# Fitting a minibinder to a PaaI family thioesterase

A tryptophan sits on a strand near the start of our target, a PaaI family thioesterase from Alphaproteobacteria. Its broad ring belongs to a site that also takes in a proline on the same strand, a helix bearing a histidine, and the loop beyond that helix.

The target sequence: MAAVLPMRPHAWELGAVEFRATPSARFFNPMGSVHGGWAMTMLDTAMGVAAHTTLKPGQTYASLDTSVRFVRPIMGKTGELRILGSVQSRGRRVITVNGRIENESGKLFALGTSACQITDPRSR

The starting binder, 80 residues long: MKRLDEDTLAYRLLHASLGGAEAFQRAWRALSRDERRDILRARENGDEFIEAVMSLAIEQLMEEEGLDADEARRLLEEDA

Predicted structure:
Amino acid sequence: MAAVLPMRPHAWELGAVEFRATPSARFFNPMGSVHGGWAMTMLDTAMGVAAHTTLKPGQTYASLDTSVRFVRPIMGKTGELRILGSVQSRGRRVITVNGRIENESGKLFALGTSACQITDPRSR
Amino acid sequence: MKRLDEDTLAYRLLHASLGGAEAFQRAWRALSRDERRDILRARENGDEFIEAVMSLAIEQLMEEEGLDADEARRLLEEDA
Repeated sequence: MAAVLPMRPHAWELGAVEFRATPSARFFNPMGSVHGGWAMTMLDTAMGVAAHTTLKPGQTYASLDTSVRFVRPIMGKTGELRILGSVQSRGRRVITVNGRIENESGKLFALGTSACQITDPRSR
Repeated sequence: MKRLDEDTLAYRLLHASLGGAEAFQRAWRALSRDERRDILRARENGDEFIEAVMSLAIEQLMEEEGLDADEARRLLEEDA
């Protein structure tokens, strides 16, 4: 649902994208930090969009794996976050992508990595 | 990175695509006919950002609506 993931596009280039997001109160656990699932979804989305900016027409990709490392808890007072996705490398069949969740000053809250297999109907 | 302008069609479509295929289609249909034609023309002319946005939308349509790629592409083109 769109209201569940209030990400806003902010900036882009070939192979990289930045979104902004502020988790709403519904995403916090009883301990006062955001559920890891929220962070995982933010990272997965940013990494996927970044990969899409490098695909040629007709190409698609399928995620092979996704890994997330939580670095600092995201608290109610953390404020607006930067959700960054960037292509690390692009091989013939595999794209590797990095993701980061930071605050405005660059403080790191979470990291993501993903490997995606490129599918091209014209490629054998 | 290039800052995205919230007033552009590309921004609005990318933003909508984050809500899934239904949200994208709603935003797509809310555009004027001329606006949809401009987007499709920009895609044909090789606009890299527009291509990325439309490619994402087509993939979402395939995954969420059960369409194949040609069906998804045709759906967007027929609405223009």

In the starting design, the binder's opening loop ran alongside that tryptophan, W12. Its first helix covered target P9, and its fourth helix stretched from W12 to target H52 and P57.

Every structure and binding outcome here was computed by a model, not measured. In each round, a script made changes to the parent sequence, meaning the best binder design so far.

## Round 1: A52->F and M62->Q

Both changes fell in the binder's fourth helix, where A52 rested against target T53 and M62 had no lasting contact with the target. The variant was predicted to gain affinity, and it became the parent sequence.

F52 kept T53 and also reached target V49 and H52, while Q62 made no steady contact. Elsewhere, binder L18 picked up target P9 and the backbone of binder L56 hydrogen-bonded to H52, though binder E48 lost target L14. The new ring probably filled space that alanine had left open, but it was never tested alone.

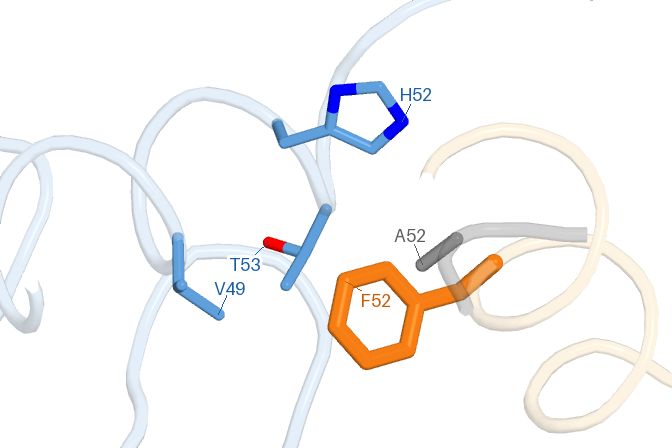
A52->F beside target V49, H52 and T53, with the old side chain in gray, the new one in orange and target residues in blue. Throughout, dashed lines are the polar contacts of just the one model drawn; a bond that most other predictions lack is treated as absent in the text.

## Round 2: R3->M and L4->F

In the binder's opening loop, R3 lay against target H10. L4 touched target P9 through W12 and shared a backbone hydrogen bond with H10. The computed verdict was a large loss, so the parent sequence stayed.

The model could not place this variant with confidence. One possibility is that a rigid ring at position 4 was too bulky to let the two backbones pair.

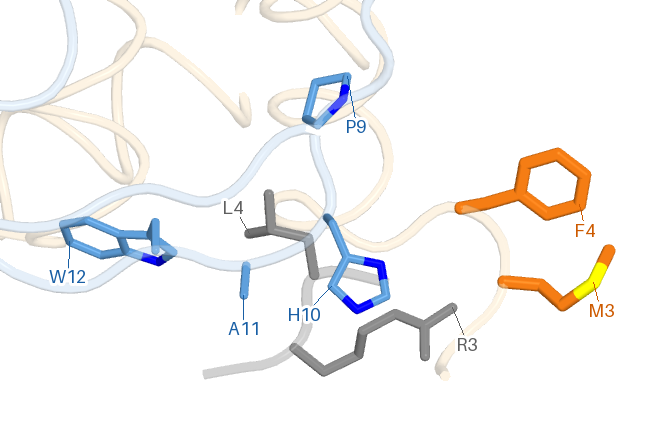
L4->F and R3->M, laid onto the parent's pose, with target P9, H10, A11 and W12.

## Round 3: Y11->M and L14->W

Y11 and L14, in the binder's first helix, both pressed on target P9, and Y11 also hydrogen-bonded to its backbone. In this model, the pair appeared to leave the binder far worse at binding, and it was dropped.

No reliable bound structure emerged. Methionine lacks tyrosine's hydroxyl and tryptophan needs much more room than leucine, so either could have upset the fit around P9.

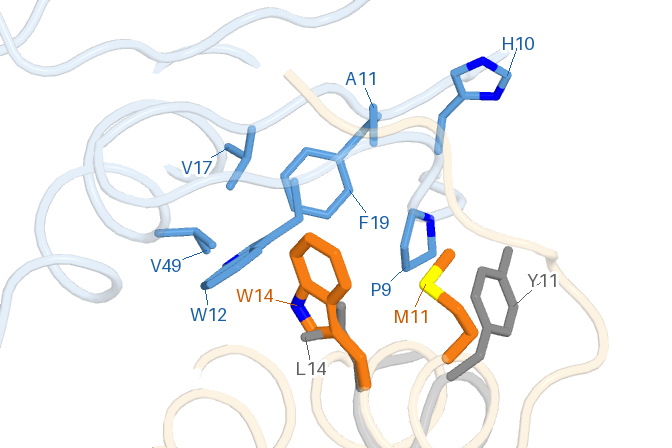
L14->W and Y11->M near target residues including P9, W12, V17 and F19.

## Round 4: H15->I and F49->L

Binder H15, in the first helix, touched target P9 and hydrogen-bonded to the backbone of target M7. Binder F49, in the fourth, leaned on target W12. These changes severely compromised predicted affinity and were discarded.

The binder's placement became uncertain. Isoleucine's side chain cannot form a hydrogen bond, and leucine offers W12 no aromatic ring, so two parts of the interface may have weakened at once.

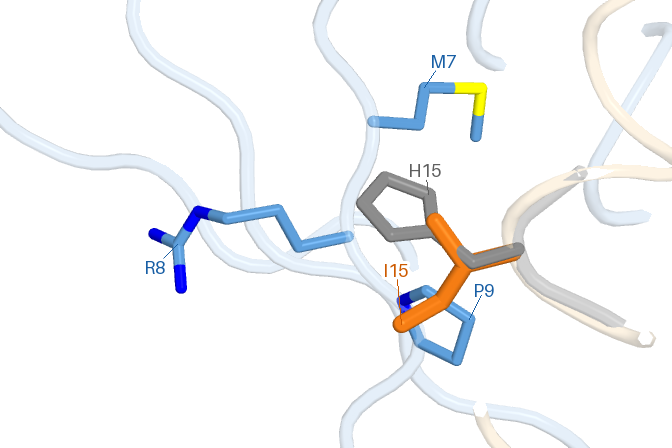
H15->I, superimposed on the parent's pose, with target M7, R8 and P9.

## Round 5: E59->D and E63->V

Along the binder's fourth helix, E59 hydrogen-bonded to target H52 and lay against both H52 and T60. E63 had no regular partner. The variant was expected to keep about the same affinity, and the parent sequence was retained.

The shorter D59 still touched both residues but lost the hydrogen bond. Binder L56 also lost its bond to H52, while binder E51 gained contact with target P57. Those two bonds seemed to be worth little.

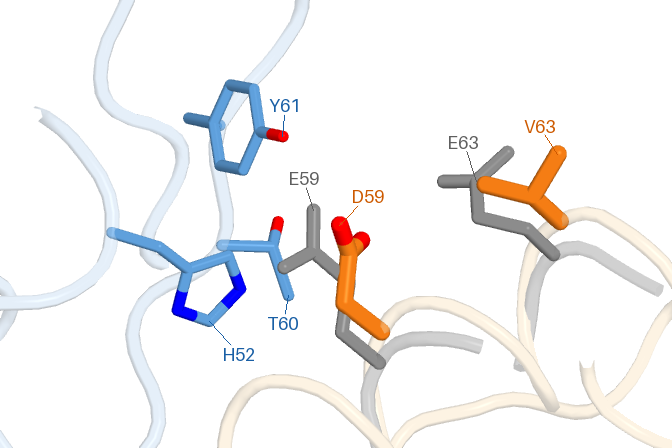
E59->D and E63->V with target H52, T60 and Y61.

## Round 6: K2->V and F49->W

Both binder residues met target W12, K2 through a backbone hydrogen bond from the opening loop and F49 through its ring. The model's verdict was a heavy loss, and neither change was kept.

V2 preserved the backbone bond, W49 still touched W12, and binder R3 even gained a hydrogen bond to target H10. The contacts do not explain the result, though the larger ring may have fitted poorly.

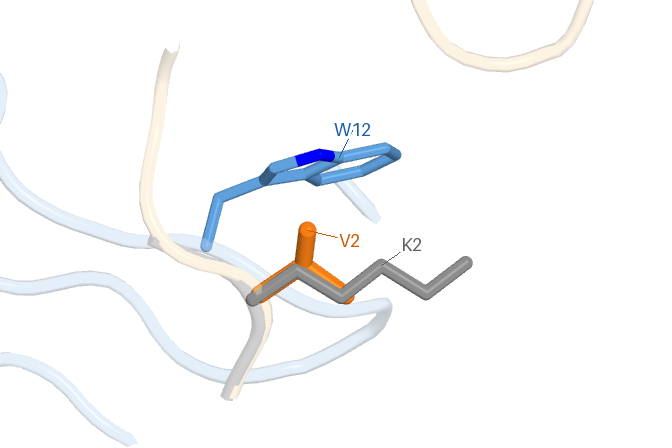
K2->V next to target W12.

## Round 7: H15->M and S55->E

Each original binder side chain made a hydrogen bond: H15 to the backbone of target M7, and S55, in the fourth helix, to target H52. As modelled, the changes left the binder worse at binding, so they were set aside.

M15 stayed on target P9 and E55 lay against target P57, but both bonds disappeared. Binder L18 also lost M7, and binder L56 lost its bond to H52. A looser hold near M7, H52 or both is a plausible cause.

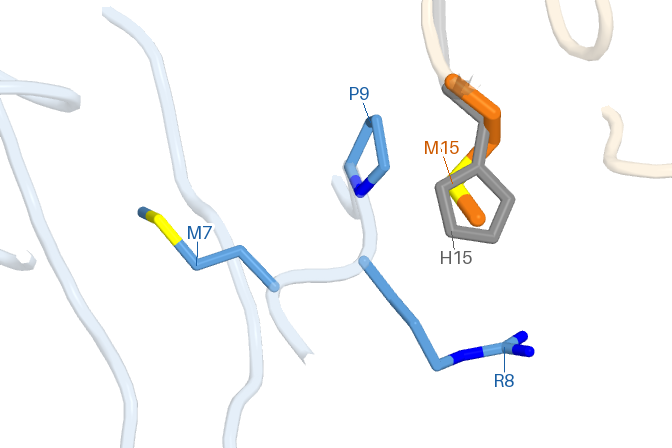
H15->M with target M7, R8 and P9.

## Round 8: M1->E and S55->V

Binder M1 nestled among target A11, W12, E13, A16, V17 and E18, with a backbone hydrogen bond to E13. Binder S55 bonded to target H52. The changes sharply reduced predicted affinity and were not carried forward.

The model found no convincing arrangement for the complex. A negative charge near two target glutamates may have been unwelcome, and valine both lacks serine's hydroxyl and branches close to the helix backbone.

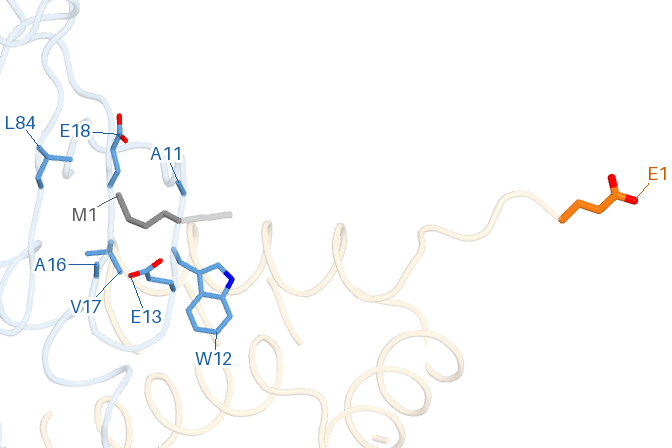
M1->E, laid onto the parent's pose, among target residues including W12, E13, V17 and E18.

## Round 9: M1->Y and L14->W

Binder M1 lay against the target strands carrying W12 and V17, and binder L14 covered target P9. This variant was predicted to lose a great deal of affinity, leaving the parent sequence in place.

Its position on the target was unresolved. L14->W had now appeared in two large losses, which hints at crowding near P9, although the tyrosine could also have been responsible.

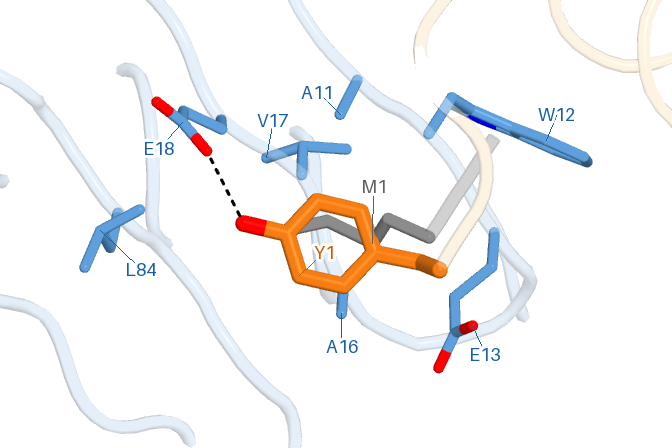
M1->Y among target residues including A11, W12, V17 and L84.

## Round 10: E51->L and E59->A

In the binder's fourth helix, E51 only grazed target P57, while E59 touched target T60 and hydrogen-bonded to target H52. The computed verdict was a gain, and both changes entered the parent sequence.

L51 made no steady contact, and A59 just brushed target H52, Q59 and T60, so new contacts do not account for the gain. Leucine and alanine both favor helices, and removing two charges may have made this edge of the interface easier to bury.

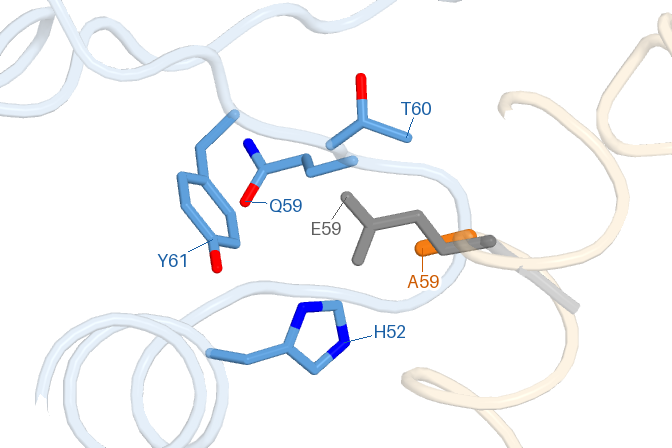
E59->A with target H52, Q59, T60 and Y61.

## Round 11: R3->Q and R26->V

Binder R3 rested on target H10, and R26, in the binder's second helix, had no consistent target contact. In this model, the changes appeared to leave binding no better or worse, and they were not adopted.

Q3 still met H10. Arginine therefore seemed dispensable here, making L4->F the likelier cause of the loss in round 2.

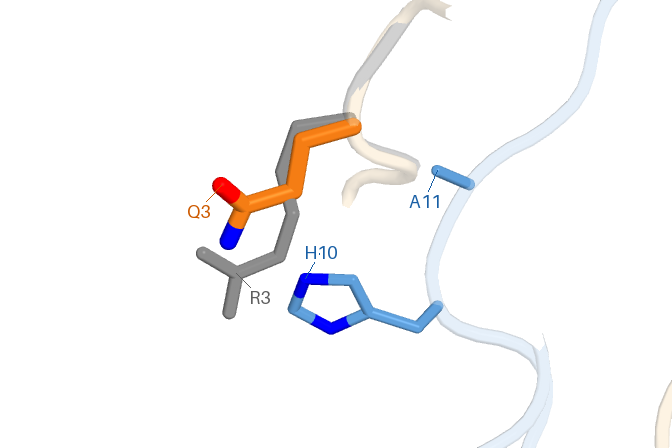
R3->Q beside target H10 and A11.

## Round 12: M1->L and E48->K

Binder M1 occupied its patch on the target strands, and E48, in the binder's fourth helix, now touched target W12. The changes spared predicted affinity without improving it, so the parent sequence stood.

L1 touched the same residues as methionine, though without the backbone bond to target E13. K48 only skimmed target W12 and L14. Leucine probably served because it is hydrophobic and close to methionine in size.

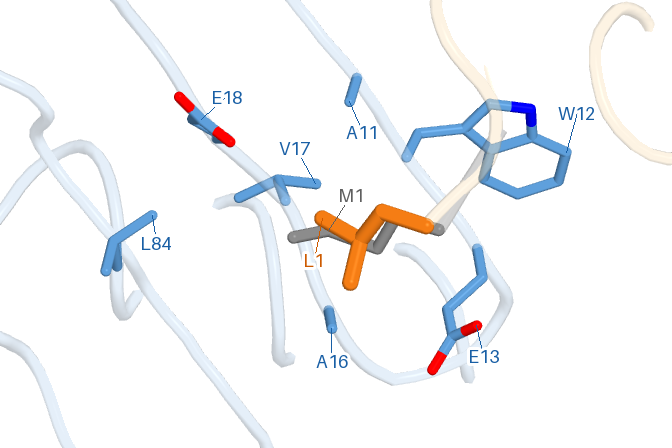
M1->L among target residues including W12, E13, A16 and V17.

## Round 13: H15->Y and F49->D

Binder H15 bridged target M7 and P9, while binder F49 lay against target W12. The variant was expected to bind far more weakly and was rejected.

Y15 touched target R8 and P9 but gave up the bond to M7, and D49 traded packing for a hydrogen bond to W12. Binder L4 lost target P9 and A11, and binder Y11 lost its bond to P9. The new polar contact apparently could not offset this wider loosening.

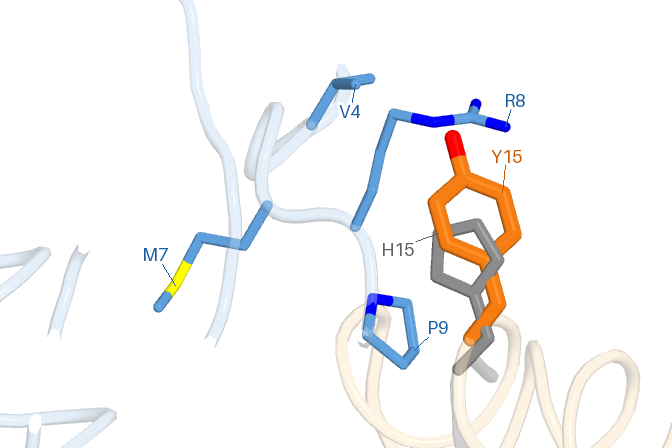
H15->Y with target V4, M7, R8 and P9.

## Round 14: E6->D and F49->I

E6, in the binder's opening loop, had no stable target contact, whereas F49 met target W12. The predicted verdict was a large loss, and the parent sequence was unchanged.

D6 remained unengaged and I49 still reached W12, but binder L4 lost its packing against target P9, H10 and A11. With such a mild partner change, F49->I is the stronger suspect. Phenylalanine's shape may have helped seat the opening loop.

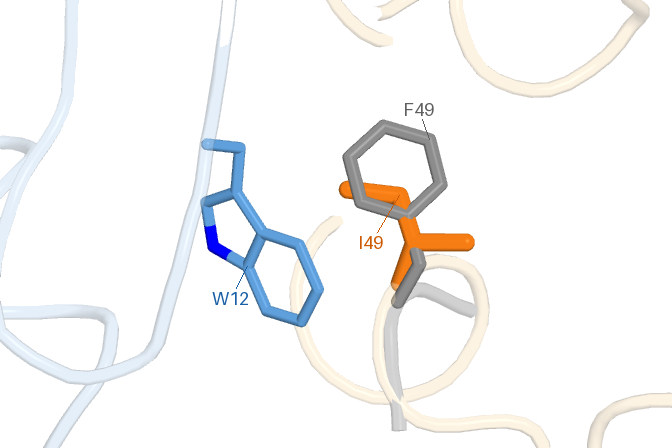
F49->I beside target W12.

## Round 15: F49->E and S55->W

Binder F49 touched target W12, and binder S55 hydrogen-bonded to target H52 through both side chain and backbone. The changes badly compromised modelled affinity and were left behind.

No dependable pose was found. Burying a charge against W12 would probably be costly, and tryptophan may not have fitted where a small serine had been.

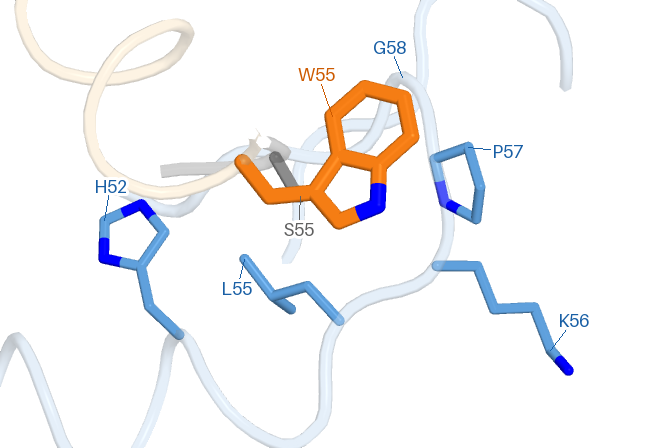
S55->W with target H52, L55, K56, P57 and G58.

## Round 16: Q25->L and R43->F

Neither Q25, in the binder's second helix, nor R43, in its third, had a steady target contact. In this model, the changes appeared to leave the binder better at binding, and both were kept.

F43 settled against target P57, while L25 found no partner. Binder Q62 now touched target G58 and hydrogen-bonded to its backbone, and binder S55 lost its side-chain bond to target H52. Aromatic rings pack well on proline, so a firmer hold on this loop is a likely explanation, though L25 may have helped indirectly.

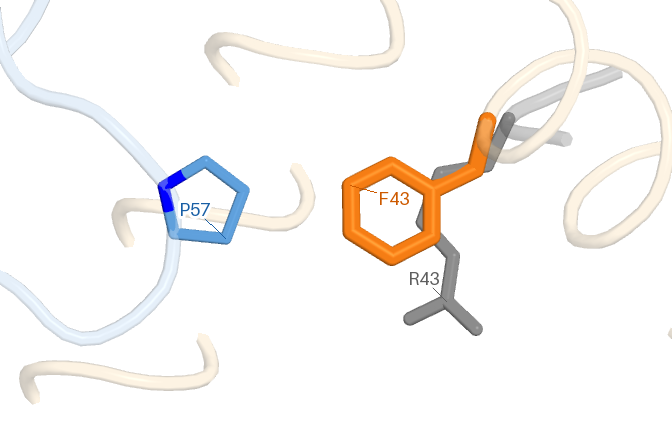
R43->F next to target P57.

## What this target wants

The best design came from round 16 and carried Q25->L, R43->F, E51->L, A52->F, E59->A and M62->Q. It was predicted to bind far better than the start, with a confidently modelled interface that also included a salt bridge from binder D70 to target R122.

The final sequence: MKRLDEDTLAYRLLHASLGGAEAFLRAWRALSRDERRDILRAFENGDEFILFVMSLAIAQLQEEEGLDADEARRLLEEDA

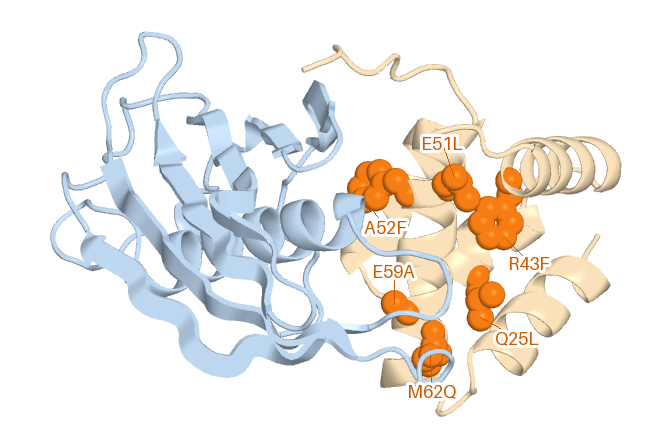
The final complex, with the target in pale blue, the binder in pale orange and side chains that differ from the start as orange spheres.

Because changes came in pairs, preferences at single positions are inferences. Along the target's strands, the predictions favor methionine or leucine at binder position 1, backbone pairing through positions 2 and 4, and leucine at 4. Around target M7 and P9, they favor keeping binder Y11 and H15 for their hydrogen bonds, with L14 and L18 supplying hydrophobic cover.

Against target W12, they favor phenylalanine at binder position 49, since every variant that replaced it fared far worse. They also favor phenylalanine at 52 against the target helix and at 43 against target P57, along with a small serine at 55, uncharged residues at 51 and 59, and a glutamine at 62 that can reach the target's loop. Binder positions 3 and 48 appear more forgiving.

The predictions argue against acidic residues at binder positions 1 and 49, bulky rings at 1, 4, 14 and 55, and replacements for H15 that give up its bond to the target backbone.